Design review: a nanobody against a bacterial relaxase domain

The starting design was a 119-residue nanobody (VHH), modelled with all three CDRs against a bacterial relaxase/mobilization nuclease domain-containing protein.

Target sequence: MIVQFFNRGKGGGSGPIDYLLGKDRDREEARLLRGDPEETAALINSSDYAKKYTAGCLSFEESNNPAEQKHALMDSFEECIFAGLDKDQYNCLWVEHRDKGRLELNFVIPNIELLSGKRLQP

Starting nanobody: QWQLVESGGGLVQAGGSLRLSCTASGFEEEPYTMGWYRQTAGNEREWVAFIRRYGLTIYADSVKGRFTISRDNAKNTVYLQMNSLKPEDTAVYYCATSRYTRYDYRKYWGQGTPVTVSS

Predicted starting complex, target first:
Amino acid sequence: MIVQFFNRGKGGGSGPIDYLLGKDRDREEARLLRGDPEETAALINSSDYAKKYTAGCLSFEESNNPAEQKHALMDSFEECIFAGLDKDQYNCLWVEHRDKGRLELNFVIPNIELLSGKRLQP
Amino acid sequence: QWQLVESGGGLVQAGGSLRLSCTASGFEEEPYTMGWYRQTAGNEREWVAFIRRYGLTIYADSVKGRFTISRDNAKNTVYLQMNSLKPEDTAVYYCATSRYTRYDYRKYWGQGTPVTVSS
């Protein structure tokens, strides 16, 4: 498993979501696992900060298909990244991609802490 | 069996007000976010407002300053107060919530409550 954080996050909320799911939410080999795309986009767009979101992925080898373990892996990642926050204090969209059998777990995080309204930098 | 039950729709003159309600019941886990969408004939449903469990609210630009979403967690009810209504607000309004299953994401919809704003 490889963890990557992408060097982006200054654009509006529709960009990363349209990339992950398709503009009409019809991207082949993409599956929404957690989150509401419209909520995530609205949270990103509500930010006055230059960097509005954090995006990245968890990547796996083609032969490693942790279907039953996907949610446990996402839970562990969120516990690490959002240490000290309750689930109500952050938003995290998860989209699965499969590229020639390789599993990718893509995430998009609005850079806002949802109780205080202050900037969150995962 | 889960339910989302909307109420409060009707006919109102432009400039008037309506208050929509949506009560959720029968969900195994309390949703973090509830919201409202609306749909005009021949168009896709459009997002109107979201509210998080802690009370953070987010609005579509077309309704900011006119609509207020609120939540009563004790009653599992979300409200949409619609003020300064315009004919363009005429739509069927749907309550929605999202729920994550073990293997999938699922959005749940109410049956809809029609709102007509006459000019």

CDR2 lay across the target's helical residues E38, E39, A42 and L43, reaching D88 and the loop at L114 and L115. CDR1 met target E39, K87 and D88, while CDR3 ran along the target around R34 to D36 and out to E68 and H71. Framework residue W47 rested on target A42. Numbering is sequential along each chain, not by an antibody scheme.

All structures and binding outcomes here are predictions, with no experimental measurements behind them. Each variant was built on and compared with the template, meaning the best design so far.

1. F50Y+L56I+I58L changed CDR2, where F50 had touched target E38 and E39, L56 target L114, and I58 target A42 and L43. Carrying these mutations, the binder was predicted to bind less well than the template. No reliable pose emerged, so contacts could not explain the loss.

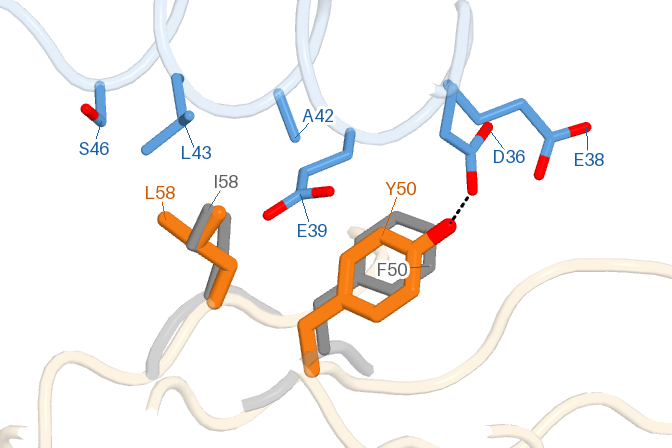
F50Y and I58L are shown near target E38, E39, A42 and L43, with old side chains gray, new ones orange and target residues blue. Here and below, any dashes link polar atoms that lie close in one sampled model; a bond that most other predictions lack is treated as absent in the text.

2. R52T+R53N+Y54F replaced the arginines that formed salt bridges with target E39 and D88, and a tyrosine hydrogen-bonded to target D86. The computed verdict was destabilizing for binding. The binder could not be placed with confidence. Losing polar partners for those acidic residues may have mattered, but no mutation was isolated.

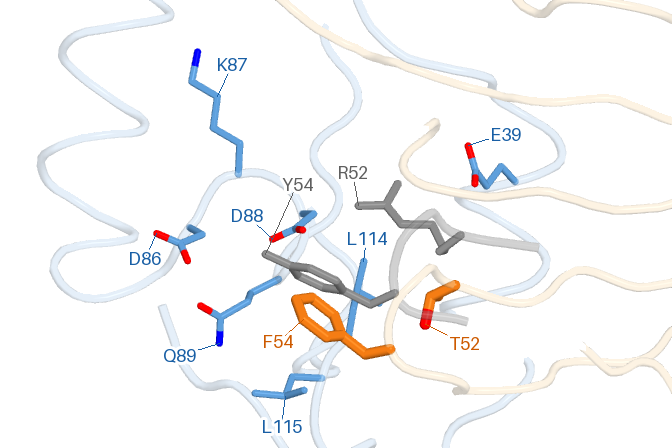
Y54F and R52T are shown with target E39, D86, D88, L114 and L115.

3. R52A shortened a CDR2 arginine that had paired with target E39, hydrogen-bonded to the Y90 backbone and leaned on L114. It seemed to leave predicted affinity lower. Alanine only grazed target L114, the pose shifted, and binder T33 lost its hold on target E39. Position 52 probably needed a substantial side chain to seat the loop.

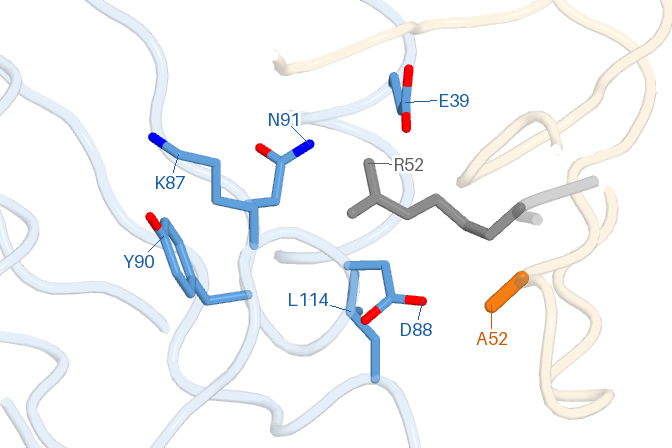
R52A is shown with target E39, Y90 and L114.

4. F50M exchanged the CDR2 ring lying against target E38 and E39 for a flexible side chain. With methionine there, modelled binding was impaired relative to the template. The pose was uncertain, though a flat, rigid ring plausibly supported the helix contact better.

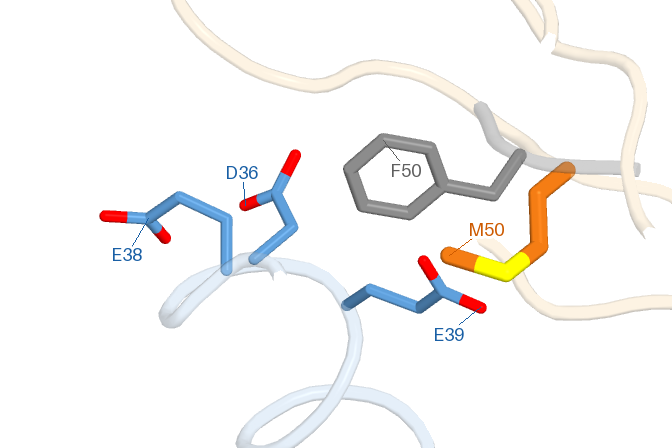
F50M is shown beside target D36, E38 and E39.

5. L56I moved the branch point of the CDR2 side chain touching target L114. The prediction was roughly neutral for binding, and the mutation was not kept. Isoleucine reached target L115 as well, while binder F50 lost target E38. Similar size and hydrophobicity probably made this an even exchange.

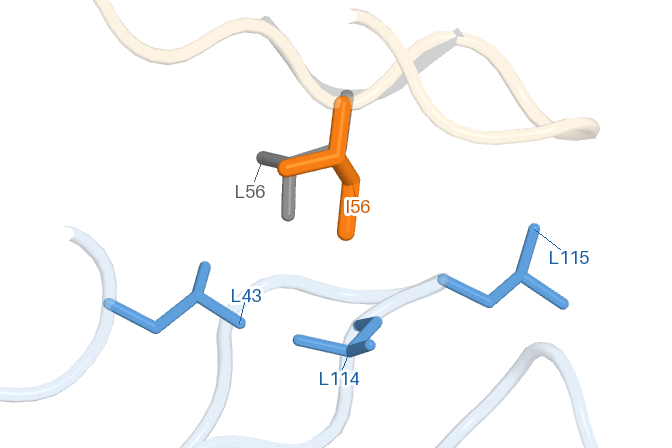
L56I is shown with target L43, L114 and L115.

6. R102T replaced a CDR3 residue with a salt bridge to target E68 and a backbone hydrogen bond to H71. It appeared to leave predicted affinity about where it was, and the template stayed. Threonine made no lasting contact, but the backbone of binder Y103 took up the bond to target H71. The salt bridge was apparently dispensable.

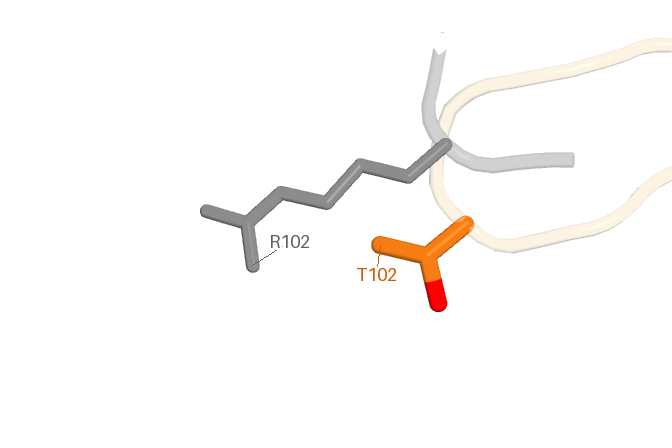
R102T is shown with the old binder laid onto the new pose and no target residue near enough to draw.

7. Y32H+Y54K+L56N altered CDR1's contact with target K87 and D88, and CDR2's contacts with target D86, D88, L114 and L115. The resulting binder was expected to bind more weakly than the template. It had no dependable pose. Reduced hydrophobic surface was a possible cause, though the mutations could not be separated.

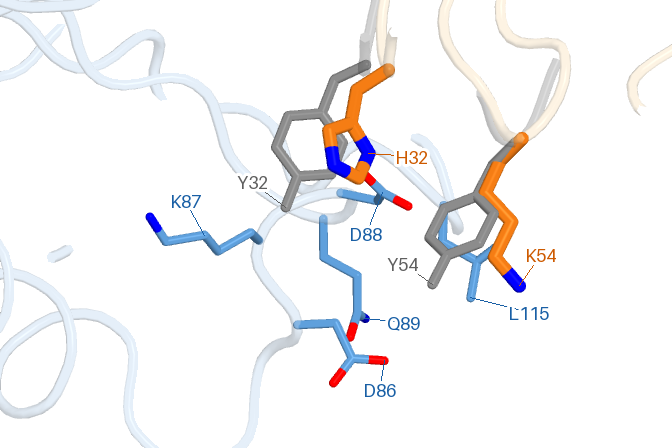
Y54K and Y32H are shown near target D86, K87, D88 and L115, with the variant laid onto the earlier design's pose.

8. L56K put a charge in place of the leucine against target L114. The change was computed to destabilize binding. Lysine scarcely reached L114, and hydrogen bonds from binder R52 to the target Y90 backbone and from binder S98 to target D36 disappeared. This largely nonpolar patch probably offered little compensation for desolvating a charge.

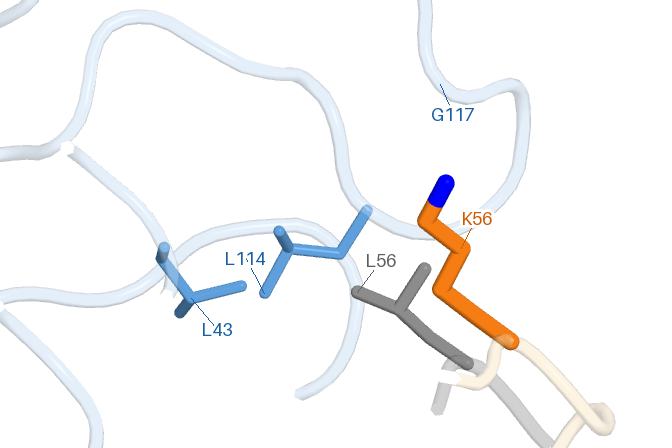
L56K is shown with target L43, L114 and G117.

9. Y32W+R53M+Y105H involved every CDR. Y32 had rested on target K87 and D88, R53 had paired with D88, and Y105 had covered target L32, G35 and D36. Together the mutations left predicted affinity lower. Without a trustworthy pose, the cause remained unresolved, although methionine could not have kept the salt bridge.

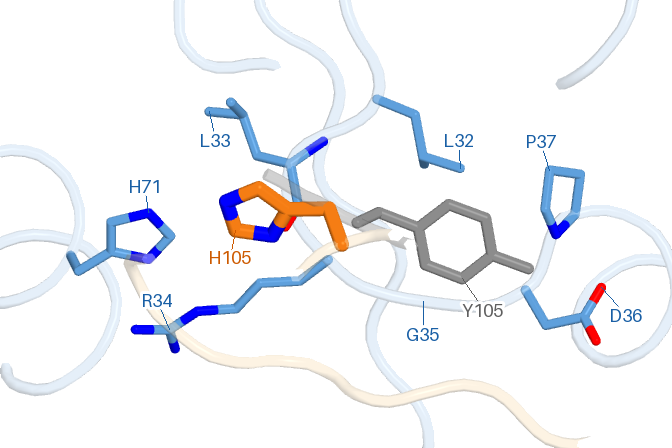
Y105H is shown near target L32, G35 and D36, with the variant laid onto the earlier design's pose.

10. Y54N replaced the CDR2 tyrosine that hydrogen-bonded to target D86 and lay against D88 and L115. Carrying asparagine, the binder was impaired in predicted binding. No convincing placement was found. The tyrosine's reach may have helped hold this version of the loop in place.

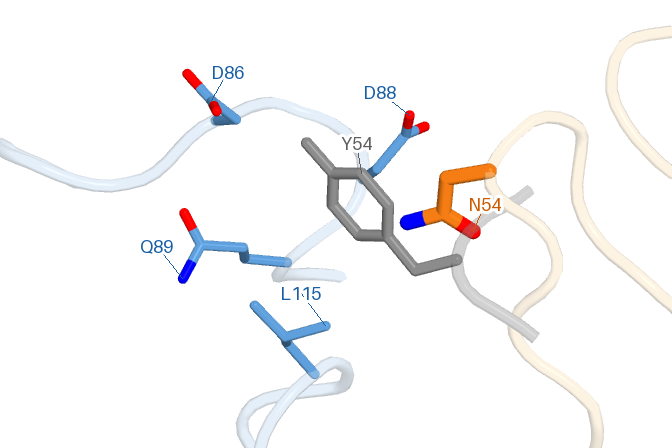
Y54N is shown with target D86, D88, Q89 and L115.

11. D104K reversed the charge of a CDR3 residue that only brushed target R31, L32 and L33. The modelled verdict was about neutral, so the starting design remained the template. Lysine found no steady partner, suggesting that this position was peripheral.

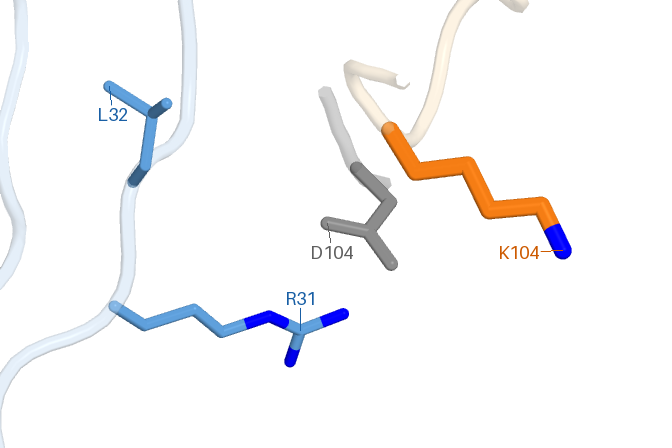
D104K is shown near target R31 and L32.

12. L56Y put an aromatic side chain where leucine had touched target L114. It left predicted affinity far higher, and the variant became the template. Tyrosine spread across target L43, I112, L114 and G117 and hydrogen-bonded to S46. Its ring probably filled a nonpolar space between helix and loop that leucine and isoleucine could not span, while its hydroxyl found a polar partner.

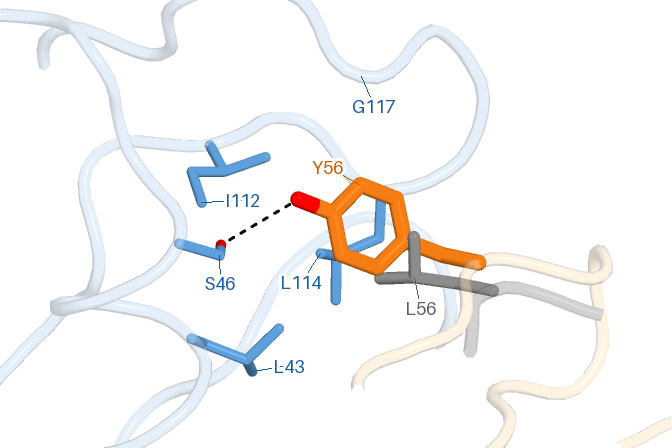
L56Y is shown with target L43, S46, I112, L114 and G117.

13. Y54V+Y56T+Y100R replaced that new tyrosine, along with Y54, which contacted target D86, D88, Q89 and L115, and CDR3's Y100, now against target G35. Relative to the template, predicted binding was greatly impaired. V54 lost target D86 and Q89, and T56 made only a hydrogen bond to the target L114 backbone. R100 paired with target E78 but sat near the like charge of R34. Losing the ring at 56 likely contributed, though its share was not isolated.

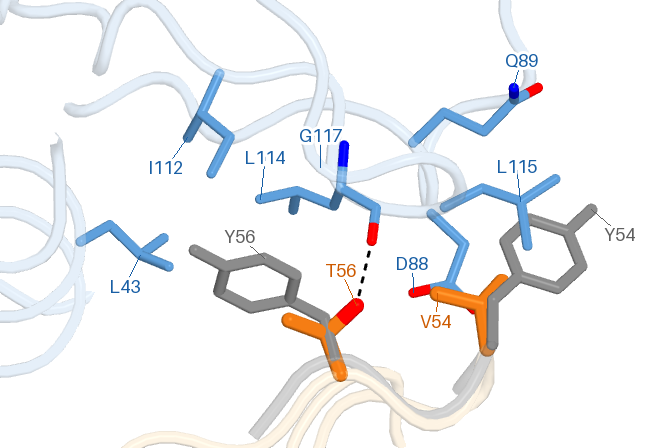
Y54V and Y56T are shown with target L43, D88, I112, L114 and L115.

14. R52F+Y54G+Y100W changed the same Y54 and Y100, plus the arginine that engaged target E39, L114 and the K87 and Y90 backbones. The computed verdict was stabilizing for binding, and this became the template. F52 lay against target L43 and L114, W100 met target R34 and K87, and G54 made almost no contact. Binder Y32 gained hydrogen bonds to target N91 and the Y90 backbone. New aromatic packing may have outweighed the lost polar bonds, but no mutation could be credited alone.

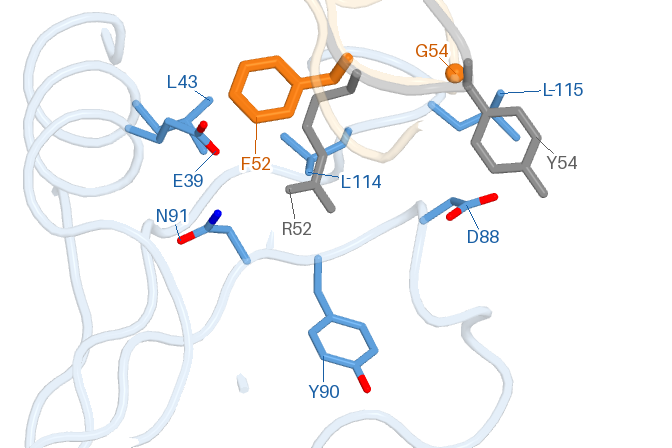
R52F and Y54G are shown with target E39, L43, D88, L114 and L115.

15. Y32I+F52Y+Y56F altered the residues bonded to target Y90 and N91, resting on target L43 and L114, and bonded to target S46, respectively. The combination seemed to leave predicted affinity lower and was not kept. I32 retained only target D88, and F56 lost target S46 and L43. Y52 kept its packing and added a hydrogen bond to target E39, but binder S98, Y105 and K107 lost their contacts with that glutamate. The combined losses probably outweighed the gains.

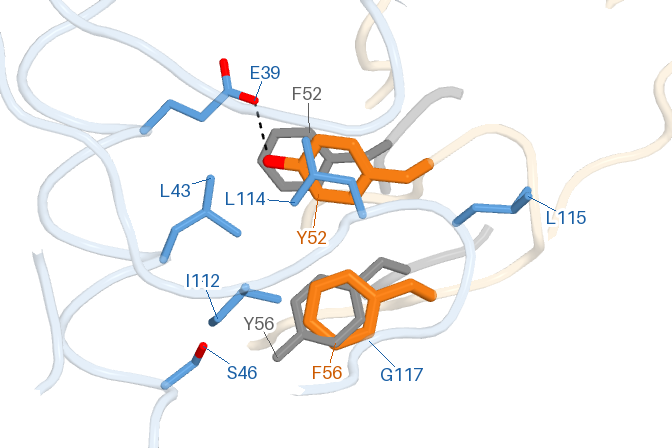
Y56F and F52Y are shown with target E39, L43, S46, I112 and L114.

The best design was variant 14, carrying R52F+Y54G+L56Y+Y100W relative to the start. Its predicted binding was far better than the starting design's, and its interface was modelled with confidence.

Final nanobody: QWQLVESGGGLVQAGGSLRLSCTASGFEEEPYTMGWYRQTAGNEREWVAFIFRGGYTIYADSVKGRFTISRDNAKNTVYLQMNSLKPEDTAVYYCATSRWTRYDYRKYWGQGTPVTVSS

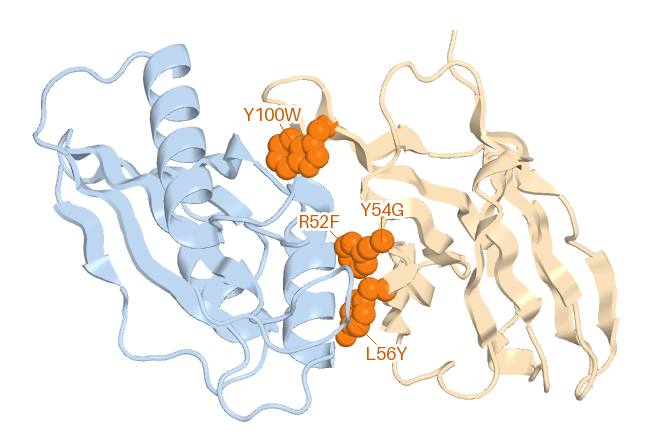
The final complex is shown with the target pale blue, the binder pale orange and side chains that differ from the start as orange spheres.

The predictions most clearly favored tyrosine at binder position 56, covering the target's L43, I112 and L114 patch and bonding to S46. They also favored phenylalanine over methionine at 50 and a bulky residue at 52. Binder F52, G54 and W100 were supported only as a set, with Y56 present.

Around that core, the favored design kept hydrophobic W47 and I58 on the target helix and polar partners nearby: R53 for target D88, K107 for target D36 and E39, T33, S98 and Y105 for target E39, and Y32 for target Y90 and N91. None of these was tested alone. Mutations at binder 102 and 104 made little difference. The predictions argued against lysine at 56, alanine at 52 and, in the starting loop, asparagine at 54, and every combination that replaced Y32 or R53 fared worse.